# Fitting a minibinder to a Rhizobium lytic transglycosylase

How do you cover a surface where greasy side chains lie right beside charged ones? This site on a Rhizobium lytic transglycosylase, possibly a single domain of the enzyme, mixes aromatic and aliphatic groups with acids, bases and exposed loop backbone. A binder must bury the nonpolar parts without stripping water from polar groups it cannot pair.

Target sequence: MKVFYCKSWFQAQKRPTEVWTEEKARKCHLEGALYTALIGSIESPTCVLQIKNDFVAVSFLDNHLRDYVVYVFSESSPETLFLERATHREYVGDTDQIDHASIYYFKQDGSLTITRQFFNPHRSEKAVSSTDVAANFSPKPEFGHYEDFIRFERS

The starting design was a helical minibinder of 90 residues: NLLEKLKKLAKKSSYYEIEEALEEIIEEFDDDHAIYLLEFVAQFIAAYKEAKKKGDPEDIQDIKTNFKQKAALFDGPEKQLLEVILELLE

This is the structural model for those sequences.
């Protein structure tokens, strides 16, 4: 797995802002400062990870570099992160316009809130449920080892 | 106050200035969810200002529409804050 680094990923323009060396990104990781990991390619990553102490956000990009799935992880214990939000987006054709999206809000007790947004025409739906959240826990990443966060098939 | 910091961020002229201001704001926050929101706002502001600089009104409108659609996926107070940010850039 090739991993590249940058200061941030400019999703609206589908490019990195400032490409960083591994050494600079490692320094940020060790200090708990924000950095971005690009999976597979600098120009066409399959995943983009925003990483800070106690936080990881993962954006899965399609073949048009659109973020069709986003995972947000936050700290559950000193060594563990919890997937608390998953956003799934369906786009209109090859455009960057969203047709509809589903947002999953997980709590560690198994509570689940699902919000769906539709944009053609505009309407929203909300449901509450419960689910097994055992697969939502992941160890905090070590630098360069992001396999636990880039698994698309988490739930 | 997060709103005042976002207003300050929205007034920046270039992506480098936006990144610098964002780093200062992030260093002051303990709330990781606020950090995610701030990154989203910074990326939109940067894209919007670049599109305005190029002067293509169709690109400007597409960026605003995309921001509005993604902002709608946030909840309550966060959504309202993002809508205020959009108005500040107009």
């Amino acid at each position: 797995m090739k991993v590249f680094y940058c200061k941030s990923w400019f999703q609206a323009q589908k490019r990195p802002t400032e490409v960083w060396t591994e050494e600079k990104a490692r320094k940020c990781h060790l200090e708990g400062a924000l950095y971005t990991a690009l999976i597979g390619s600098i120009e066409s990553p399959t995943c983009v990870l925003q990483i800070k102490n106690d936080f990881v956000a993962v954006s899965f990009l399609d073949n048009h570099l659109r973020d069709y799935v986003v995972y947000v992880f936050s700290e559950s214990s000193p060594e563990t992160l919890f997937l608390e939000r998953a956003t799934h987006r369906e786009y209109v054709g090859d455009t960057d316009q969203i047709d509809h999206a589903s947002i999953y809000y997980f709590k560690q007790d198994g509570s689940l809130t699902i919000t769906r947004q539709f944009f053609n025409p505009h309407r929203s739906e909300k449901a509450v449920s419960s689910t097994d959240v055992a697969a939502n826990f992941s160890p905090k990443p070590e630098f360069g080892h992001y396999e636990d966060f880039i698994r698309f098939e988490r739930s | 106050n997060l709103l005042e910091k976002l207003k300050k961020l929205a007034k920046k002229s270039s992506y480098y200035e936006i990144e610098e201001a964002l780093e200062e704001i992030i260093e002051e926050f303990d709330d990781d969810h606020a950090i995610y929101l701030l990154e989203f706002v910074a990326q939109f502001i940067a894209a919007y200002k670049e599109a305005k600089k190029k002067g293509d009104p169709e690109d400007i409108q597409d960026i605003k529409t995309n921001f509005k659609q993604k902002a709608a996926l946030f909840d309550g107070p966060e959504k309202q804050l993002l809508e205020v940010i959009l108005e500040l850039l107009e």

All structures and binding outcomes here were computed by a model that judged predicted interfaces, and none was measured. Each candidate was made from the best design so far, called the reference, and compared with it. Changes were always in the binder.

## Helix 4 and the target's sheet

The first candidate, with glutamate in place of Leu73, was predicted to be helpful and became the reference. Leucine had rested against the target's Arg89, Ala101, Ile103, Gln117 and Phe119. Glutamate kept the Ile103 contact and formed a salt bridge with Arg89, while its backbone hydrogen-bonded to the target's Arg85 and Tyr105. Pairing the arginine's charge probably outweighed the lost nonpolar coverage.

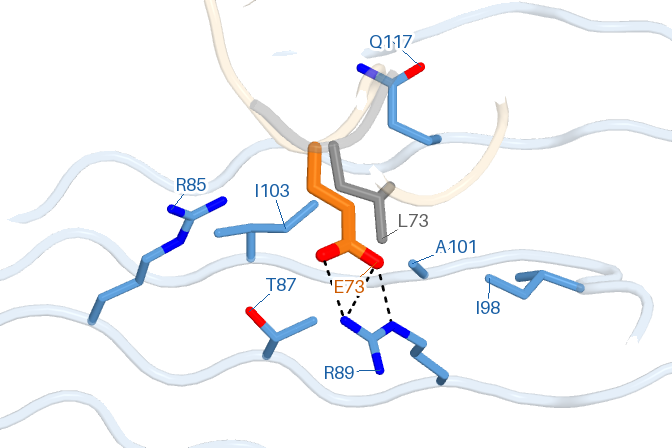
Glutamate (orange) in place of Leu73 (gray), with target residues in blue, including Arg89, Ala101 and Ile103. Dashes in these pictures mark polar contacts in a single prediction; the text goes by what most predictions agree on, which may be fewer bonds.

Arginine in place of Ala72 was predicted to be harmful, and alanine stayed. The small residue had nestled against the target's Gln117 and Phe119, with a backbone hydrogen bond to Gln117. Arginine kept Phe119 and reached the target's His122 with a hydrogen bond, but gave up Gln117. A long, flexible side chain was apparently a poor trade for that close approach.

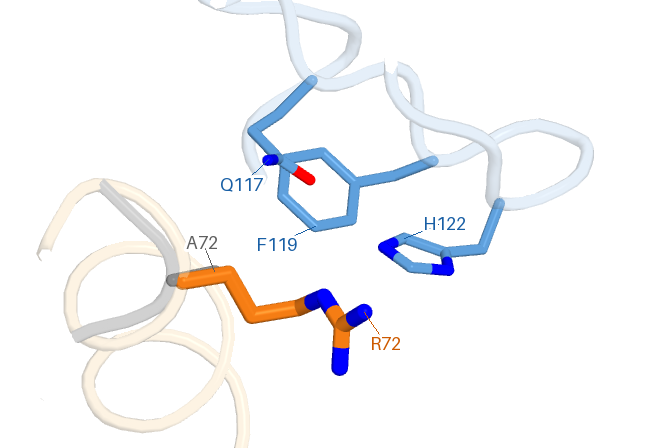
Arginine in place of Ala72, shown with the target's Gln117, Phe119 and His122.

## The Phe10 loop and the charges along the sheet

Putting aspartate in place of Gln43, on helix 3, was predicted to be helpful, and the change was carried forward. Glutamine had only grazed the target's Trp9, Phe10 and Gln11. Aspartate settled against Phe10, Gln11 and Ala12 and hydrogen-bonded to the backbone of the latter two. A short carboxylate is a good acceptor for a loop's exposed NH groups, which likely explains the gain.

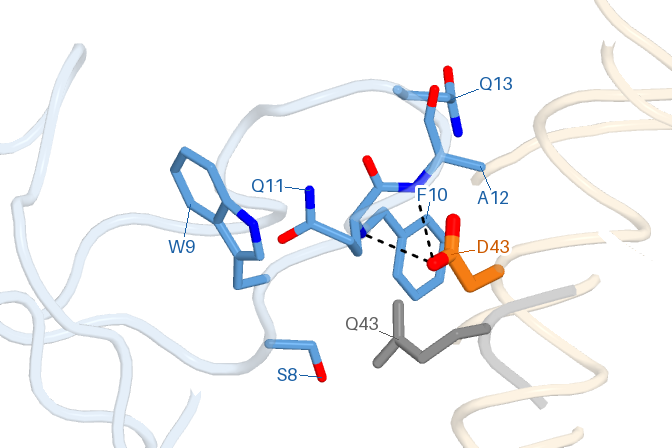
Aspartate in place of Gln43, beside the target loop from Ser8 to Gln13.

The next candidate combined histidine in place of Asp32 with arginine in place of Lys70; the pair was predicted to be helpful and joined the reference. Asp32 had sat near a like charge, the target's Asp54. Histidine removed that pairing, stayed against the target's Phe55 and hydrogen-bonded to its Glu84. Arg70 retained lysine's salt bridge to the target's Asp67 and added a hydrogen bond to Tyr91, though it remained close to the positive Arg89. Either change could have supplied the benefit.

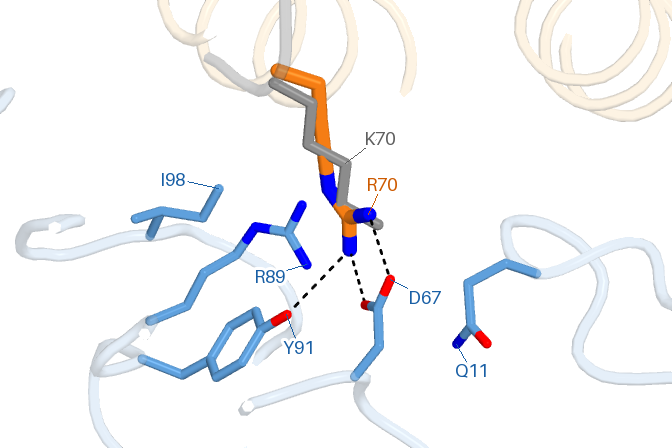
Arginine in place of Lys70, with the target's Asp67, Arg89, Tyr91 and Ile98.

Proline in place of Leu22 was predicted to be very harmful and was dropped. Leucine had leaned on the target's Phe10, whereas proline made no lasting contact. Nearby, the binder's Tyr15 lost Phe10 and its Glu19 lost the target's Thr17. Proline cannot donate a helical backbone hydrogen bond, so distortion of helix 2 may have compounded the loss of leucine.

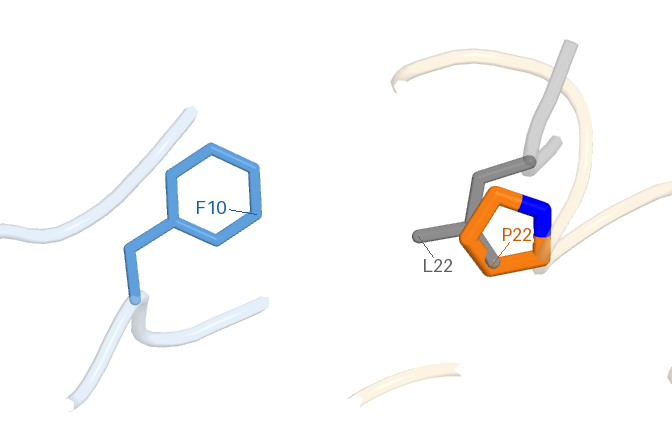
Proline in place of Leu22, shown with the target's Phe10.

## Around the target's Asp67 and Arg89

With aspartate in place of Arg70, the candidate was predicted to be severely harmful to binding, and arginine was retained. The model could not place this binder reliably, so there were no new contacts to interpret. Lysine and arginine had both paired with the target's Asp67. An acid would presumably repel it, and the nearby Arg89 did not appear to compensate.

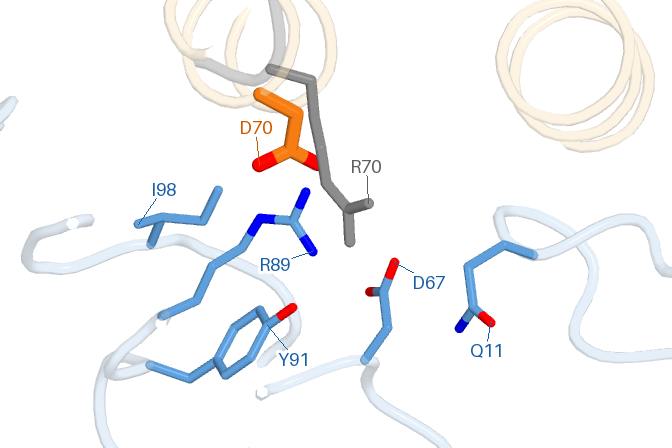
Aspartate in place of Arg70, laid onto the earlier design's pose, with the target's Asp67, Arg89 and Tyr91.

Asparagine in place of Glu73 was also predicted to be very harmful, so glutamate stayed. The shorter, neutral residue lost the salt bridge to the target's Arg89 and the contact with Ile103, leaving only backbone hydrogen bonds to Arg85 and Tyr105. Asparagine offered neither leucine's nonpolar surface nor glutamate's charge, which may be why polarity alone fell so far short.

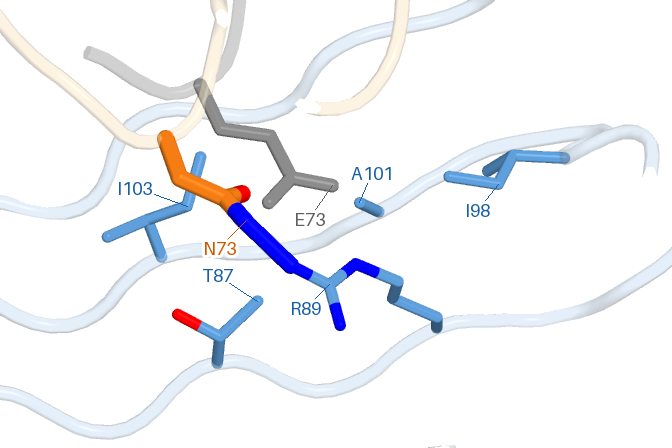
Asparagine in place of Glu73, with the target's Thr87, Arg89, Ala101 and Ile103.

## The Phe55 patch and the edges of the sheet

Leucine in place of Tyr36 was predicted to be very helpful, making this candidate the reference. In the preceding reference, tyrosine had merely skimmed the target's Gln50, Phe55 and Val70. Leucine fitted against Phe55 and Val72, and the binder's Ile35 gained contact with Phe55 too. A compact, branched side chain probably let helix 3 seat better on this nonpolar patch than a long ring with a hydroxyl did.

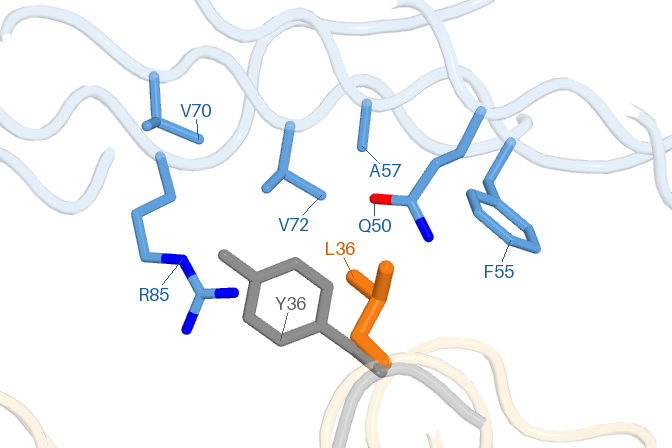
Leucine in place of Tyr36, among the target's Gln50, Phe55, Ala57, Val70 and Val72.

Glutamine in place of Glu39 was predicted to be harmless but brought no gain, and the reference stood. Both side chains hydrogen-bonded to the target's Gln50. That partner is neutral, so an amide could plausibly serve as well as a carboxylate.

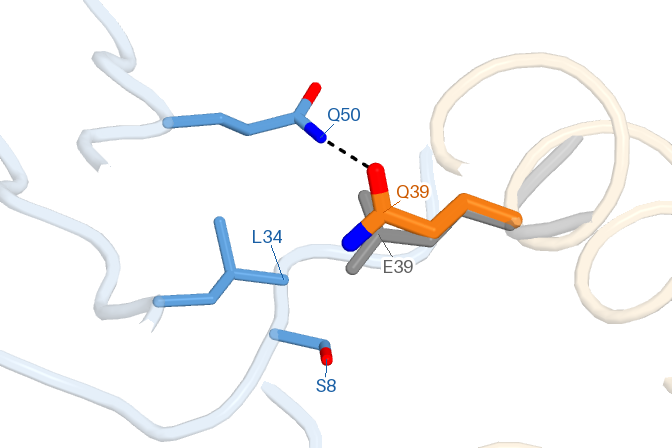
Glutamine in place of Glu39, with the target's Ser8, Leu34 and Gln50.

The model likewise predicted proline in place of Asp75 to be harmless, and it was not adopted. Aspartate had no consistent target contact, and proline just brushed the target's Arg85 and Tyr105. Unlike position 22, this one lay in a binder loop, where proline is usually easier to accommodate.

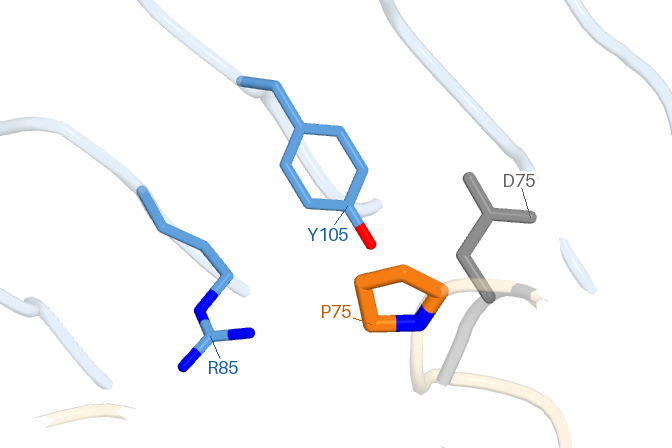
Proline in place of Asp75, near the target's Arg85 and Tyr105.

## The target's loops, from Lys7 to Gln97

Tryptophan in place of Tyr15, together with leucine in place of Asn66, was predicted to be harmful, and neither was kept. Tyrosine had touched the target's Phe10 and Thr17, but tryptophan held only Thr17. Leu66 lay against the target's Asp96 and Gln97, without asparagine's hydrogen bond to the Asp96 backbone. The binder's Glu39 and Arg70 also lost their hydrogen bonds to the target's Gln50 and Tyr91, respectively. With both changes present, the cost could not be assigned to either.

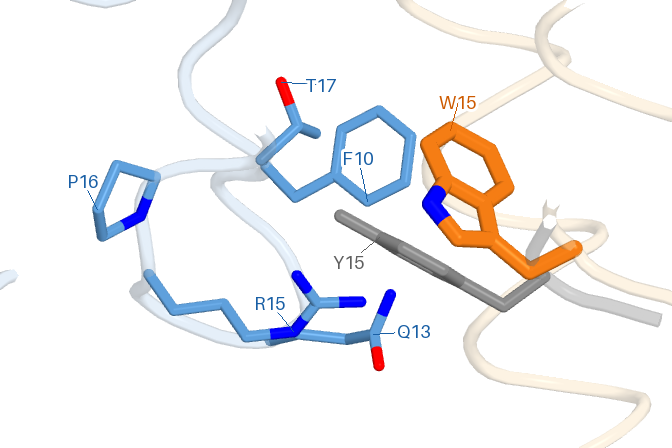
Tryptophan in place of Tyr15, with the target's Phe10, Arg15, Pro16 and Thr17.

Shortening an acid, with aspartate in place of Glu23, was predicted to be harmless, leaving the reference as it was. The salt bridge to the target's Lys7 survived. Lysine's flexibility probably let it meet a carboxylate at either length.

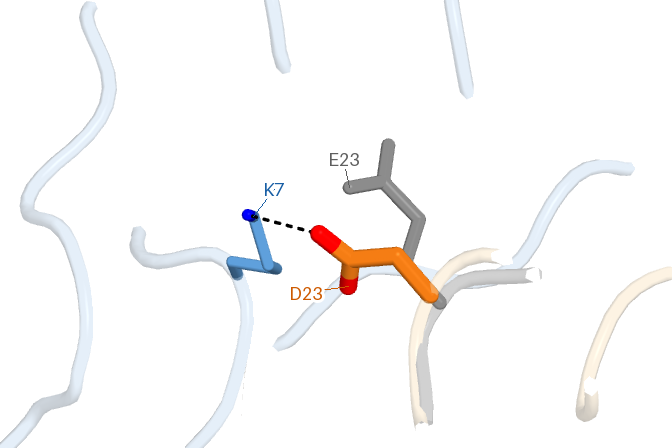
Aspartate in place of Glu23, shown with the target's Lys7.

Leucine in place of Ala42 was predicted to be harmful and was set aside. It made fuller contact with the target's Phe10 than alanine had, and the binder's Asp30 gained a salt bridge to the target's Lys52. However, the binder's Tyr15 lost Phe10 and Thr17, and its Glu19 lost packing against the target's Lys7. The added bulk seems to have displaced helix 2 from its partners.

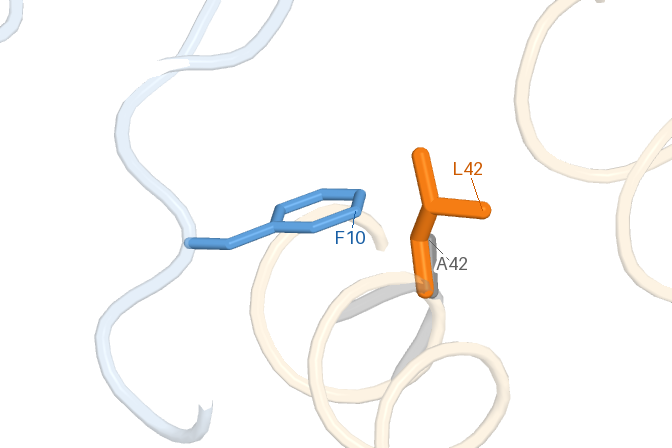
Leucine in place of Ala42, beside the target's Phe10.

For phenylalanine in place of Asp43, the change was predicted to be strongly harmful, and aspartate remained. The ring touched the target's Ser8, Phe10 and Thr17, but the hydrogen bonds to the Gln11 and Ala12 backbone disappeared. Together with the earlier glutamine, this suggested that the loop needed a well-placed acceptor more than extra surface.

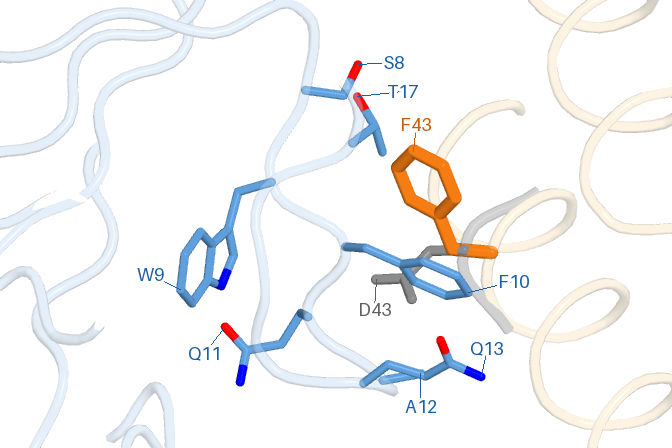
Phenylalanine in place of Asp43, with the target's Ser8, Phe10, Gln11, Ala12 and Thr17.

Isoleucine in place of Asn66 was predicted to be harmless, with no advantage to carry forward. Like leucine earlier, it traded the hydrogen bond to the target's Asp96 backbone for contact with Asp96 and Gln97, and the binder's Arg70 again lost its bond to the target's Tyr91. Those bonds therefore looked replaceable, although this result could not show how leucine alone would have fared.

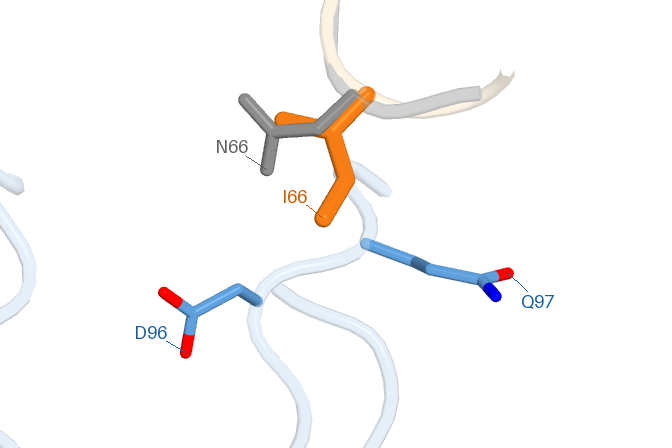
Isoleucine in place of Asn66, with the target's Asp96 and Gln97.

Next door, serine in place of Thr65 was predicted to be harmless too, and the reference kept threonine. Serine formed a hydrogen bond to the target's Gln97, where threonine had no persistent contact. Such a bond at the rim may do little more than replace one to water.

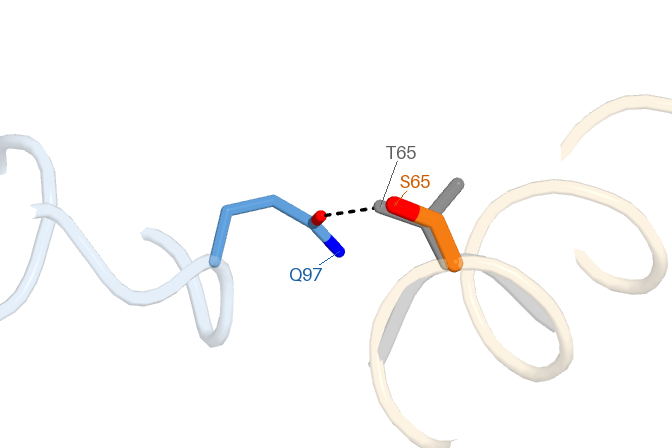
Serine in place of Thr65, shown with the target's Gln97.

Methionine in place of Tyr15 was predicted to be harmless and was not taken up. It gave up the target's Phe10 and Thr17 for glancing contact with Gln13 and Arg15. Meanwhile the binder's Glu19 moved its salt bridge from the target's Lys7 to Arg15 and picked up Phe10. That rearrangement may have compensated, so an aromatic ring did not seem essential at position 15.

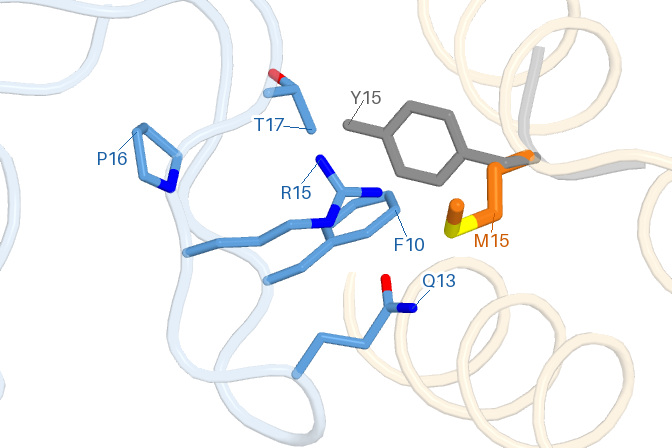
Methionine in place of Tyr15, with the target's Phe10, Gln13, Arg15 and Thr17.

## The flank of helix 4

Isoleucine in place of Ala71 was predicted to be harmless, and the reference again stayed. Neither residue made sustained contact with the target, which probably explains why the extra bulk mattered so little.

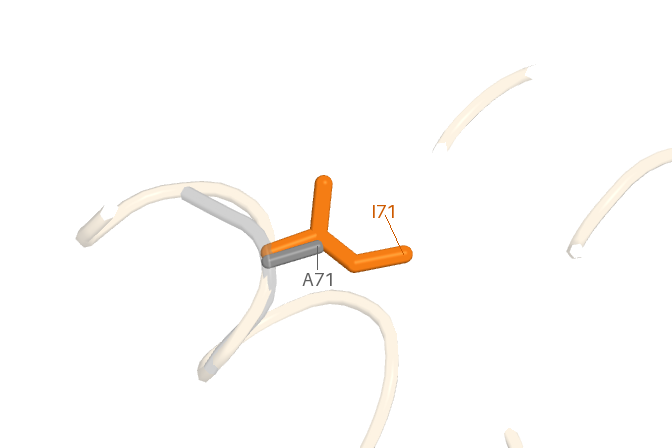
Isoleucine in place of Ala71, with no target residue close enough to be drawn.

## What this target wants

The best design was the reference established by leucine in place of Tyr36, carrying His32, Leu36, Asp43, Arg70 and Glu73. It was predicted to bind far better than the start, and its interface was modelled with confidence.

Final sequence: NLLEKLKKLAKKSSYYEIEEALEEIIEEFDDHHAILLLEFVADFIAAYKEAKKKGDPEDIQDIKTNFKQRAAEFDGPEKQLLEVILELLE

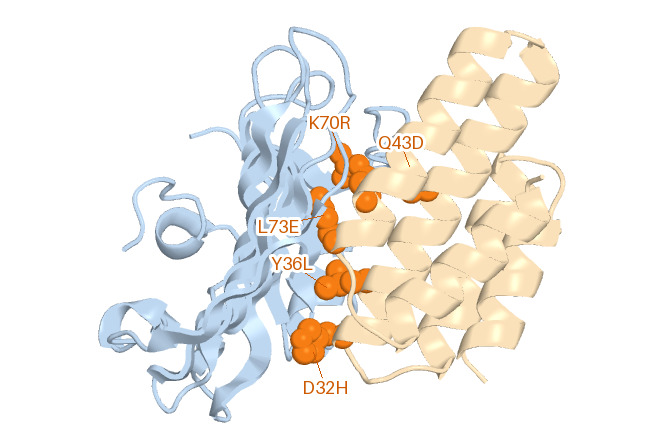
The whole final complex, with the target in pale blue, the binder in pale orange and the side chains that differ from the start as orange spheres.

The predictions favored a compact hydrophobic residue at binder position 36, against the target's Phe55 and Val72, and a short acid at 43, bonded to the Gln11 and Ala12 backbone. They favored glutamate at 73 to pair with the target's Arg89, and a positive side chain at 70 facing its Asp67. His32 and Arg70 were supported only as a pair. Binder Leu22 suited the target's Phe10, and alanine was preferred over the larger residues tried at 42 and 72.

Binder positions 15, 23, 39, 65, 66, 71 and 75 each tolerated a substitute without predicted gain. The changes to avoid, by these predictions, were proline within helix 2, an acid at 70, a short neutral amide at 73, an aromatic ring at 43, and bulk that gained a new contact by displacing existing ones.